Designing a minibinder against a YbaB/EbfC family protein

The target is a YbaB/EbfC family DNA-binding protein from Pseudonocardiaceae. The site is largely helical, formed by the N-terminal region and a later stretch of the chain, and mixes hydrophobic side chains with many acidic ones.

Target sequence: MFGEDLSRILDLGDPEEMARRLDELDRKMEQAQASYEQLEQVAEGMRITEVDPAGVTATVNVDGQVTELMTTPQITRLPAEQIGPTILACIVRAQSRIADRYREAAEQTGSDDDMTRHVIESYRQRYPAPEPETPKPDGTRTLKLGQLEDD

Starting binder, 94 residues: SLSAKEENKEAYLSLKRLIEELRENGSGESVDDAIEIIKEFVKALPEIDEEKAEFLEKLLDAIKNNDEIDEEEKIELLIKLAKFLAFIFLVFQR

This is the structural model for those sequences.
């Protein structure tokens, strides 16, 4: 985080060293800022689409807003009380992909700093991945359970 | 909420506008005006705690009172600091 660099500038008390440290911070920030501006352009155009086999297509933007919701006649094969939950699940799955899509965009635009990693984690907390419908094979599950319970 | 997000965006755009004005017309009396605008921006950000705000205000005062650099250099440092604050704000908002 850039906060540590700012603290060191204040501790020095030497005007010339303060100016050099601020120039160093500016160069680091210009690289991050240029990459972040490209990332923001990609993010503003981002569309995350999920298709549910029951006949739902949901599209969300990087802010988690539903920008498109379409159904096919296949949806009418569900009991009426299942149509709403099915649509909602499709939207939630679309939202849960924002973090990974943002991370991919960050990699493509060269944004690889602690601040970008913070944004990605914030998306994961706001739009967590839903529980998988099919559990993972035994190897992965067994290892993770053993480690968590031994703590 | 949407209202809090719109208010944060307006603060960001105001600071961005300050950066552009400093680049176009940044010398002379504008150092004191820029410092006050940046100080008010920092105080308006609820995500920045009081310790970080006081730290940034001390940095602004150190730039203002630096006798080893001229007014144009002070403006350049203020632009760099304002860009840093705008970037931090944008990151915390997302």
């Amino acid at each position: 985080m850039f906060g540590e660099d700012l603290s060191r500038i204040l501790d020095l008390g030497d005007p010339e060293e303060m100016a050099r440290r601020l120039d160093e911070l500016d160069r680091k920030m210009e690289q991050a800022q240029a990459s972040y501006e490209q990332l923001e352009q990609v993010a503003e155009g981002m569309r995350i689409t999920e298709v549910d086999p029951a006949g739902v297509t949901a599209t969300v933007n990087v802010d988690g807003q539903v920008t498109e919701l379409m159904t096919t006649p296949q949806i009418t094969r569900l009991p009426a009380e299942q149509i709403g939950p099915t649509i909602l699940a499709c939207i939630v799955r679309a939202q849960s992909r924002i973090a990974d899509r943002y991370r991919e965009a960050a990699e493509q635009t060269g944004s690889d700093d602690d601040m970008t990693r913070h944004v990605i984690e914030s998306y994961r907390q706001r739009y967590p991945a839903p529980e998988p419908e099919t559990p993972k094979p035994d190897g992965t599950r067994t290892l993770k359970l053993g480690q968590l319970e031994d703590d | 909420s949407l209202s809090a997000k719109e208010e944060n965006k307006e603060a960001y755009l105001s600071l961005k506008r300050l950066i552009e004005e400093l680049r176009e017309n940044g010398s002379g009396e504008s150092v004191d005006d820029a410092i006050e605008i940046i100080k008010e921006f920092v105080k308006a950000l609820p995500e920045i705690d009081e310790e970080k705000a006081e730290f940034l205000e001390k940095l602004l005062d150190a730039i203002k009172n630096n006798d080893e650099i001229d007014e144009e250099e002070k403006i350049e440092l203020l632009i760099k600091l304002a860009k840093f604050l705008a970037f931090i704000f944008l990151v915390f908002q997302r």

All structures and binding outcomes described here come from computation, and none is an experimental measurement. Each step applies mutations to the working design, the best binder so far, and is compared with it. At the outset, the binder has no reliable placement on the target.

Step 1, Phe55→His/Ala62→Lys/Ile63→Val/Phe87→Gln, is predicted to be neutral. The first three mutations lie in binder helix 3 and the other in helix 4, and together they make the binder more polar. Neither version docks reliably, so there are no contacts to compare, and the starting design stays.

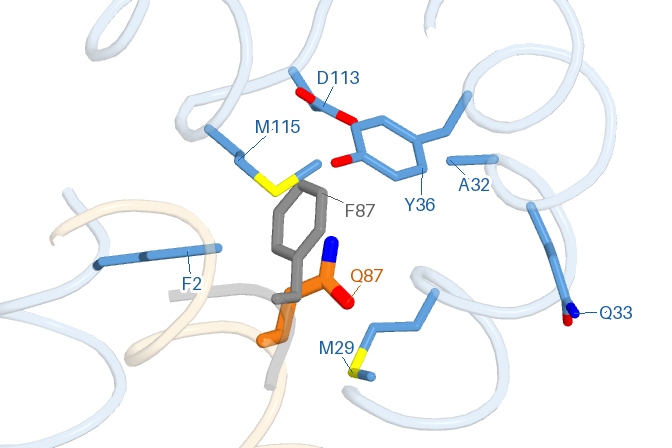
Phe87→Gln near target Met29, Gln33 and Tyr36, with the old side chain gray, the new one orange and target residues blue. Here and below, any dashes link polar atoms that lie close in one sampled model; only those that persist from model to model count as bonds in the text.

With Val91→Thr/Arg94→Lys in step 2, predicted affinity falls. Threonine adds a hydroxyl near the end of helix 4, and lysine keeps the C-terminal residue's positive charge without its guanidinium group. The placement is still uncertain, so contacts cannot explain the decline, and both mutations are dropped.

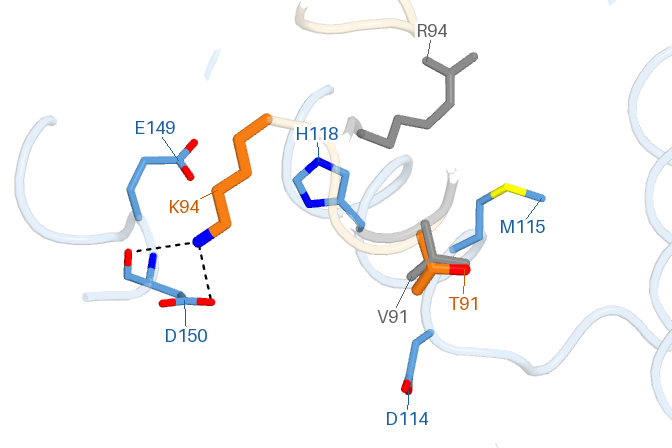
Val91→Thr/Arg94→Lys, superposed near target Asp114, Met115 and His118.

Step 3 introduces Asn66→Phe/Phe84→Leu/Phe92→Tyr, and the modelled interface improves. The binder now has a well-defined position. Phe66, in the loop after helix 3, lies against the target's Pro15 and Met18. On helix 4, Leu84 meets target Leu25 and Met29, while Tyr92 rests on target Met1 and His118. Covering these mostly nonpolar surfaces plausibly settles the complex, although no single mutation can take the credit. All three enter the working design.

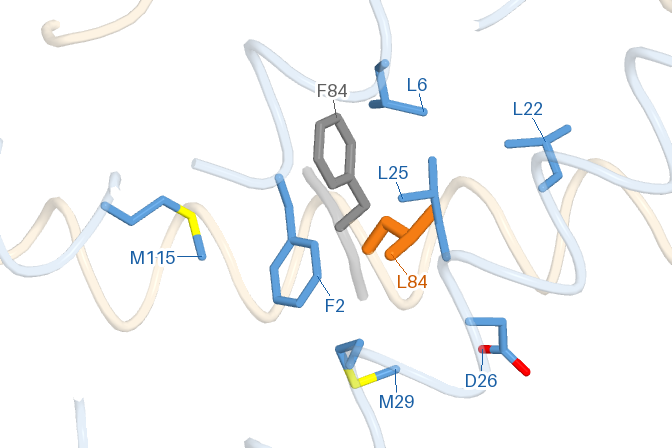
Phe84→Leu among target Leu22, Leu25 and Met29.

In step 4, Leu59→Met/Lys80→His/Arg94→Met is predicted to destabilize the complex severely. In the working design, Leu59 on helix 3 contacts target Leu10 and Met18, and Lys80 on helix 4 lies along target Asp26 and forms a salt bridge with Asp23. Arg94 pairs with the target's Glu40 and Asp63, lies against Val62, Tyr102, Val119 and Tyr123, and makes backbone hydrogen bonds with Tyr123 and Arg126. The variant has no dependable placement, possibly because it removes two positive charges facing acidic groups, and is discarded.

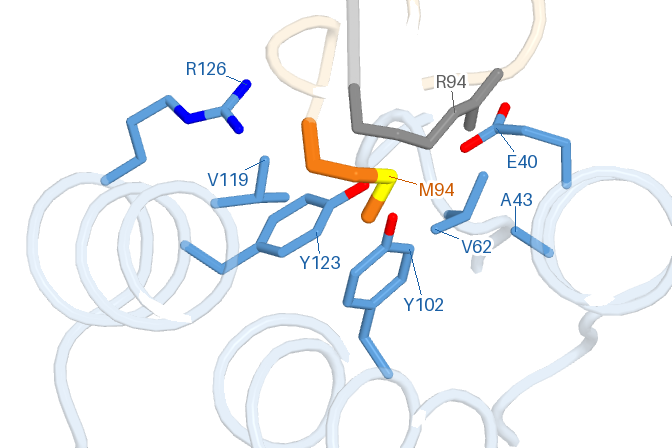
Arg94→Met, superposed near target Glu40, Tyr102 and Tyr123.

Predicted affinity is lower with step 5, Leu56→Gln/Leu81→Tyr/Val91→Leu. Leu56 on helix 3 and Leu81 on helix 4 only graze target Leu6, whereas Val91 sits against target Tyr36 and Met115. The variant no longer docks reliably. Leucine may crowd the space that valine fills, or the other mutations may disturb packing between the binder's helices. None is kept.

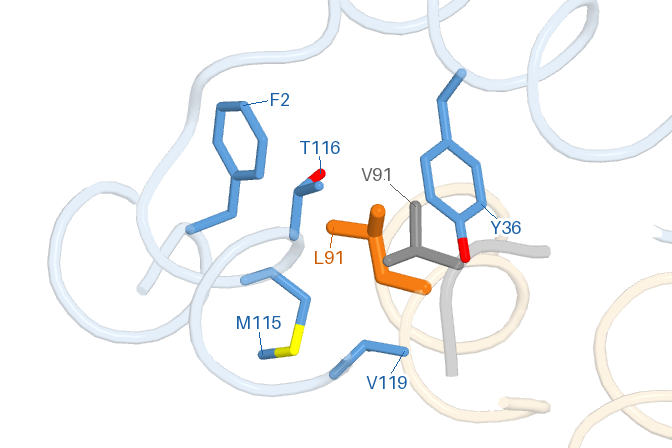
Val91→Leu beside target Tyr36, Met115 and Val119.

Step 6, Leu90→Met/Gln93→Asn, alters the end of helix 4 and is predicted to be deleterious. Leu90 rests on target Tyr36 and also makes a backbone hydrogen bond with it, while Gln93 has no consistent partner. Flexible methionine may fit the ring less well than branched leucine, but the variant's placement is too uncertain to tell. The working design is unchanged.

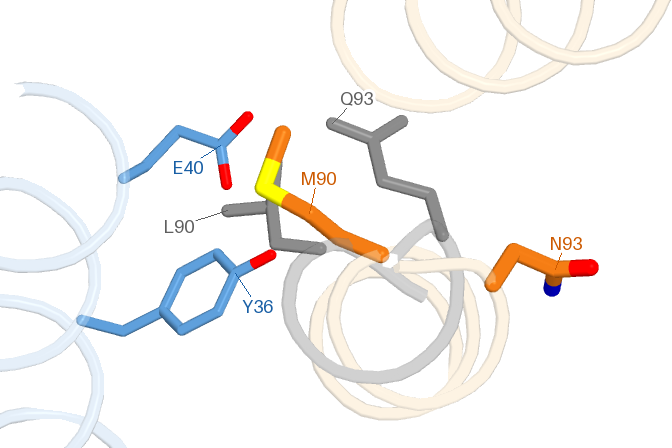
Leu90→Met/Gln93→Asn near target Tyr36 and Glu40.

For Lys80→Val/Arg94→Ala in step 7, predicted affinity falls sharply. These short, uncharged side chains cannot replace the salt bridges to target Asp23, Glu40 and Asp63, and alanine offers little to the nearby tyrosines. The defined binding position disappears and the variant is set aside. As in step 4, both sites change together, so their contributions cannot be separated.

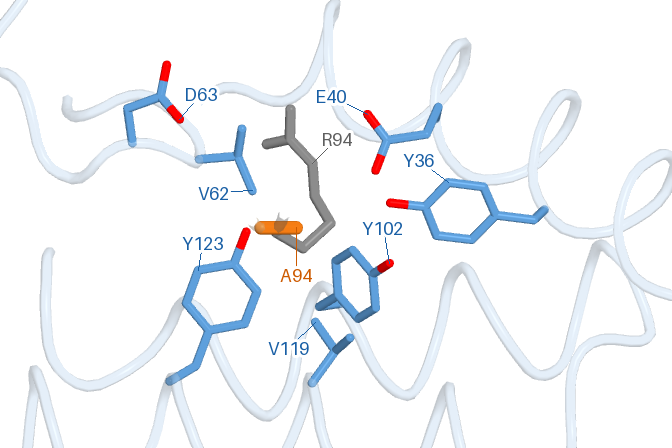
Arg94→Ala near target Glu40, Asp63 and Tyr123.

Step 8 makes Ala62→Trp/Leu77→Phe/Arg94→Glu, and the modelled interface deteriorates greatly. Ala62 only brushes target Leu12, and Leu77 on helix 4 contacts target Ala19 and Leu22. Both become bulky aromatics, while the residue facing target Glu40 and Asp63 turns negative. Charge repulsion is a likely reason that reliable docking is lost, though crowding may add to it. The mutations are dropped.

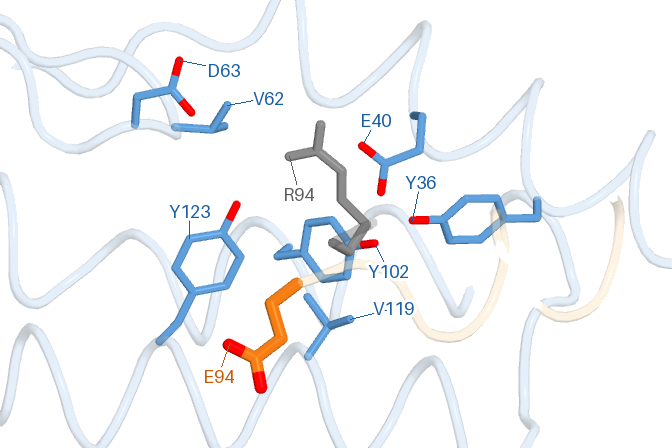
Arg94→Glu near target Glu40, Asp63 and Tyr102.

Lys80→Arg/Leu81→Lys, in step 9, is predicted to be strongly deleterious, and the binder loses its defined position. Arginine could in principle keep the salt bridge to target Asp23, so lost charge is not the explanation. Its larger head may fit poorly, or Lys81 may bring a charge into the nonpolar surroundings of target Leu6. Neither is retained.

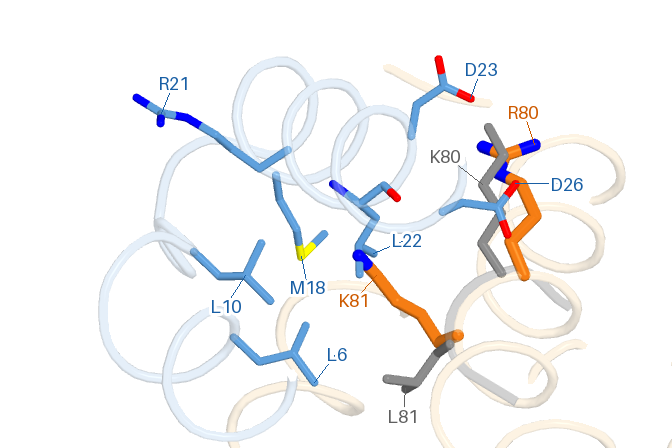
Lys80→Arg/Leu81→Lys, superposed near target Leu6, Asp23 and Asp26.

Predicted affinity is much lower after step 10, Phe55→Ser/Ile88→Leu. Phe55 covers target Leu6, Ser7 and Leu10, and Ile88 on helix 4 contacts target Phe2 and Met115. Serine is small and polar and would leave the leucines uncovered, while the move to Leu88 changes shape without changing size. Either may account for the uncertain placement, and the working design stands.

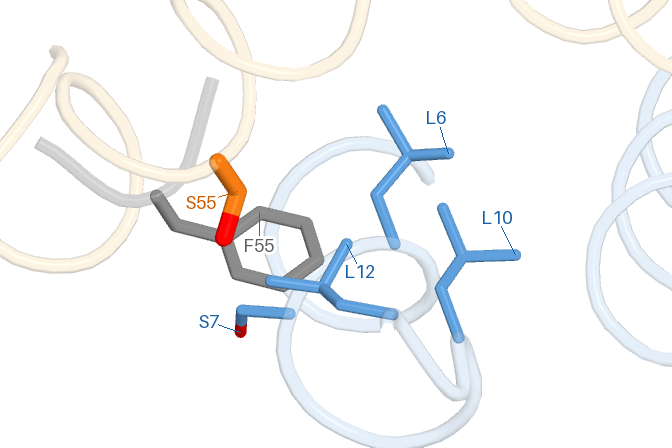
Phe55→Ser, superposed near target Leu6, Ser7 and Leu10.

Step 11, Leu81→Gly/Phe87→Glu/Leu90→Glu, is predicted to destabilize the complex greatly. Phe87 lies among the target's Met29, Ala32, Gln33, Tyr36 and Met115, with Leu90 a helical turn away on the same tyrosine. Glutamates would be costly to bury there, and glycine may weaken helix 4 itself. The variant has no reliable placement and is discarded.

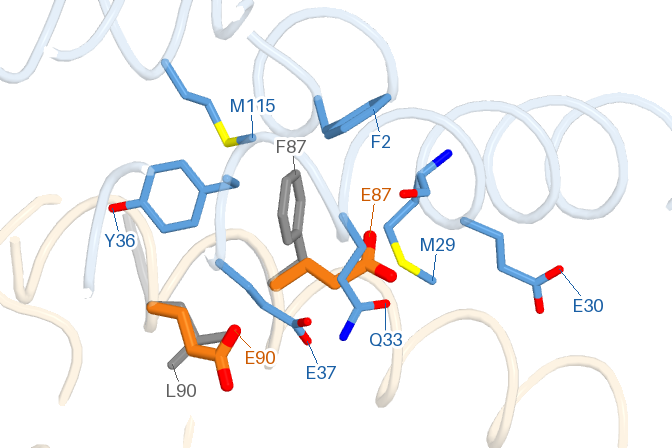
Phe87→Glu/Leu90→Glu, superposed near target Met29, Gln33 and Tyr36.

With Glu47→Gln/Lys83→Leu/Leu84→Asn/Phe87→Lys in step 12, predicted affinity drops steeply. Glu47, in a loop, makes only slight contact with target His118, but Lys83 on helix 4 forms salt bridges with target Asp26 and Glu30 and lies against Met29. The mutations remove that charge and put polar groups at 84 and 87, where hydrophobic side chains flank target Met29. This mismatch probably explains why docking becomes unreliable, and none is carried forward.

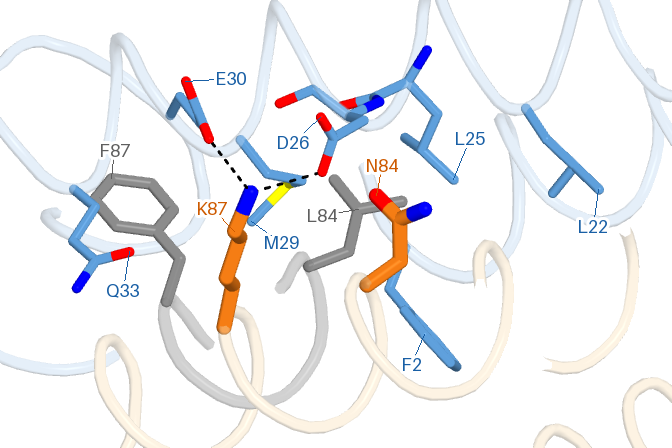
Leu84→Asn/Phe87→Lys near target Leu25, Met29 and Gln33.

Step 13 brings Phe55→Leu/Ala62→Lys, and predicted affinity rises sharply. Leu55 keeps contact with target Leu6 and Ser7, exchanging Leu10 for Gly3. Where alanine hardly reached the target, Lys62 hydrogen-bonds to the backbone of its Leu10 and Leu12, plausibly fastening helix 3 where the target's first helix gives way to a loop. Lys62 was also part of neutral step 1, so any benefit seems to depend on the rest of the binder.

Elsewhere, binder Ile48 gains contact with target His118, Ile88 leaves target Phe2, and Arg94 loses its hydrogen bond with target Arg126. Like charges also draw close, with binder Lys5 near target Arg126 and binder Asp49 near target Asp114. Both mutations join the working design.

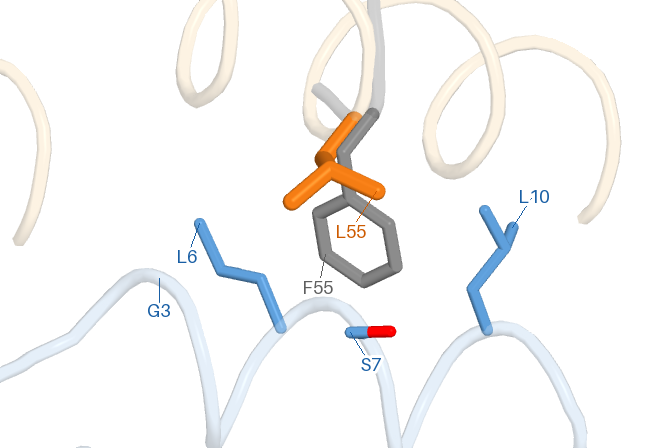
Phe55→Leu, superposed beside target Gly3, Leu6, Ser7 and Leu10.

In step 14, Lys62→Gln/Phe87→Leu, the modelled interface deteriorates markedly. The binder remains docked. Gln62 keeps the hydrogen bond to target Leu10 and touches Met18, but loses the bond to Leu12. Leu87 holds on to target Met29 and Gln33 while giving up the contacts that phenylalanine now makes with Phe2, Ala32, Tyr36 and Met115. Binder Leu55 also leaves target Gly3, and Lys83 leaves Met29. Hydrophobicity alone may not suffice at 87, though the mutation at 62 could share the blame. Both are dropped.

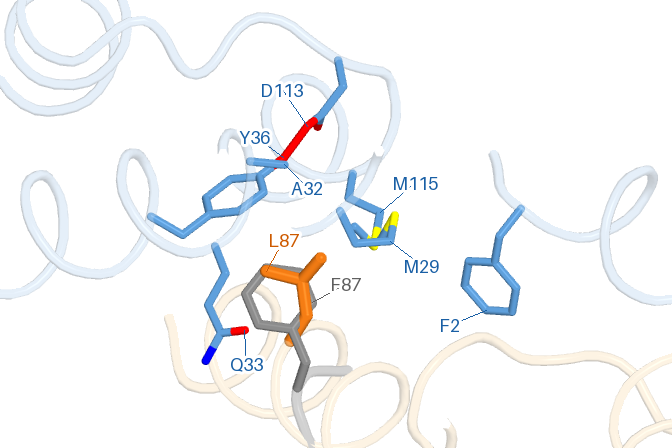
Phe87→Leu among target Phe2, Met29, Gln33, Tyr36 and Met115.

Predicted affinity is far lower with step 15, Leu59→Tyr/Ile69→Leu/Leu84→Phe/Arg94→Leu. In the working design, Leu59 contacts target Ile9 and Leu10, the loop residue Ile69 rests on target Pro15, and Leu84 now faces target Phe2 and Leu6. Aromatic rings may be too large at 59 and 84, and Leu94 cannot form salt bridges with target Glu40 and Asp63. The variant loses its defined position and is not kept.

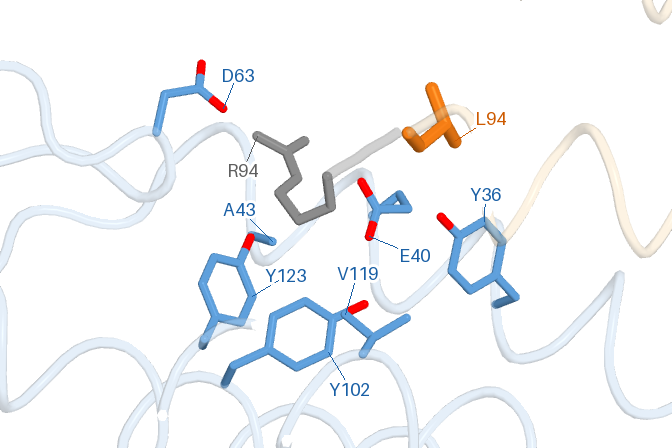
Arg94→Leu near target Glu40, Asp63 and Tyr123.

Step 16, Leu60→Met/Leu77→Met/Lys83→Arg/Gln93→Ser, is predicted to be beneficial. Met77 contacts target Ala19 and Leu22 as leucine did, and Arg83 preserves the salt bridges to target Asp26 and Glu30 and the contact with Met29. Position 60 on helix 3 has no consistent target partner before or after, and Ser93 gives up a hydrogen bond that Gln93 had by now formed with target Tyr36. Arginine may bridge the two acids better, but the contacts do not explain the gain. All four mutations are kept.

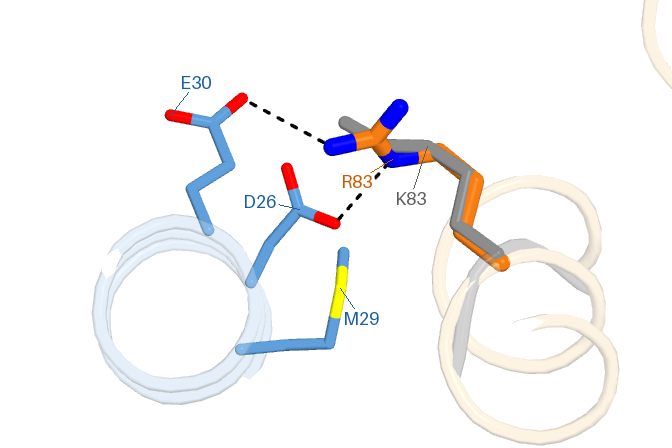
Lys83→Arg beside target Asp26, Met29 and Glu30.

This is the best design overall. It combines steps 3, 13 and 16, has a confidently modelled interface, and is predicted to bind far better than the starting design.

Final sequence: SLSAKEENKEAYLSLKRLIEELRENGSGESVDDAIEIIKEFVKALPEIDEEKAELLEKLMDKIKNFDEIDEEEKIEMLIKLARLLAFIFLVYSR

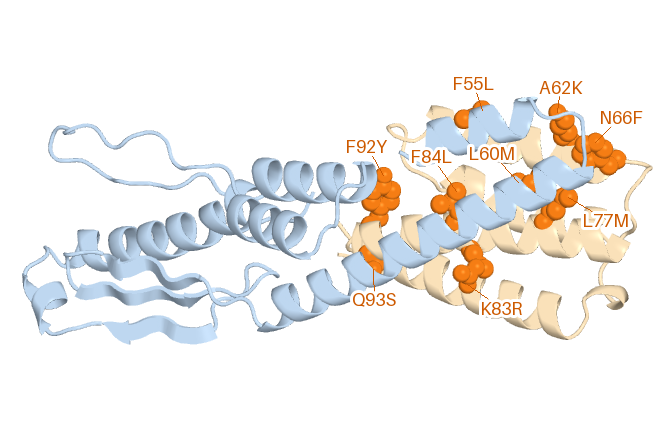
The whole final complex, with the target pale blue, the binder pale orange and side chains that differ from the start as orange spheres.

For this target, the predictions favor a hydrophobic face on binder helix 4. Phe87 sits at its center, reaching target Phe2, Met29, Tyr36 and Met115, supported by aliphatic side chains at 84, 88, 90 and 91, by Tyr92 at target His118 and by Met77 at target Ala19 and Leu22. On helix 3, they favor leucines at 55 and 59 against the target's first helix and Lys62 for hydrogen bonds to its backbone, followed by Phe66 over target Pro15 and Met18.

Around this core, they favor positive side chains facing the target's acids: Lys80 at Asp23, arginine or lysine at 83 for Asp26 and Glu30, and Arg94 at Glu40 and Asp63. Every variant that replaces Arg94 has lower predicted affinity, even with lysine. Since mutations always come in groups, each preference is an inference, but the predictions argue against removing those charges, placing polar or charged groups in the hydrophobic face, shrinking Phe87, or putting aromatic rings at 59 and 84.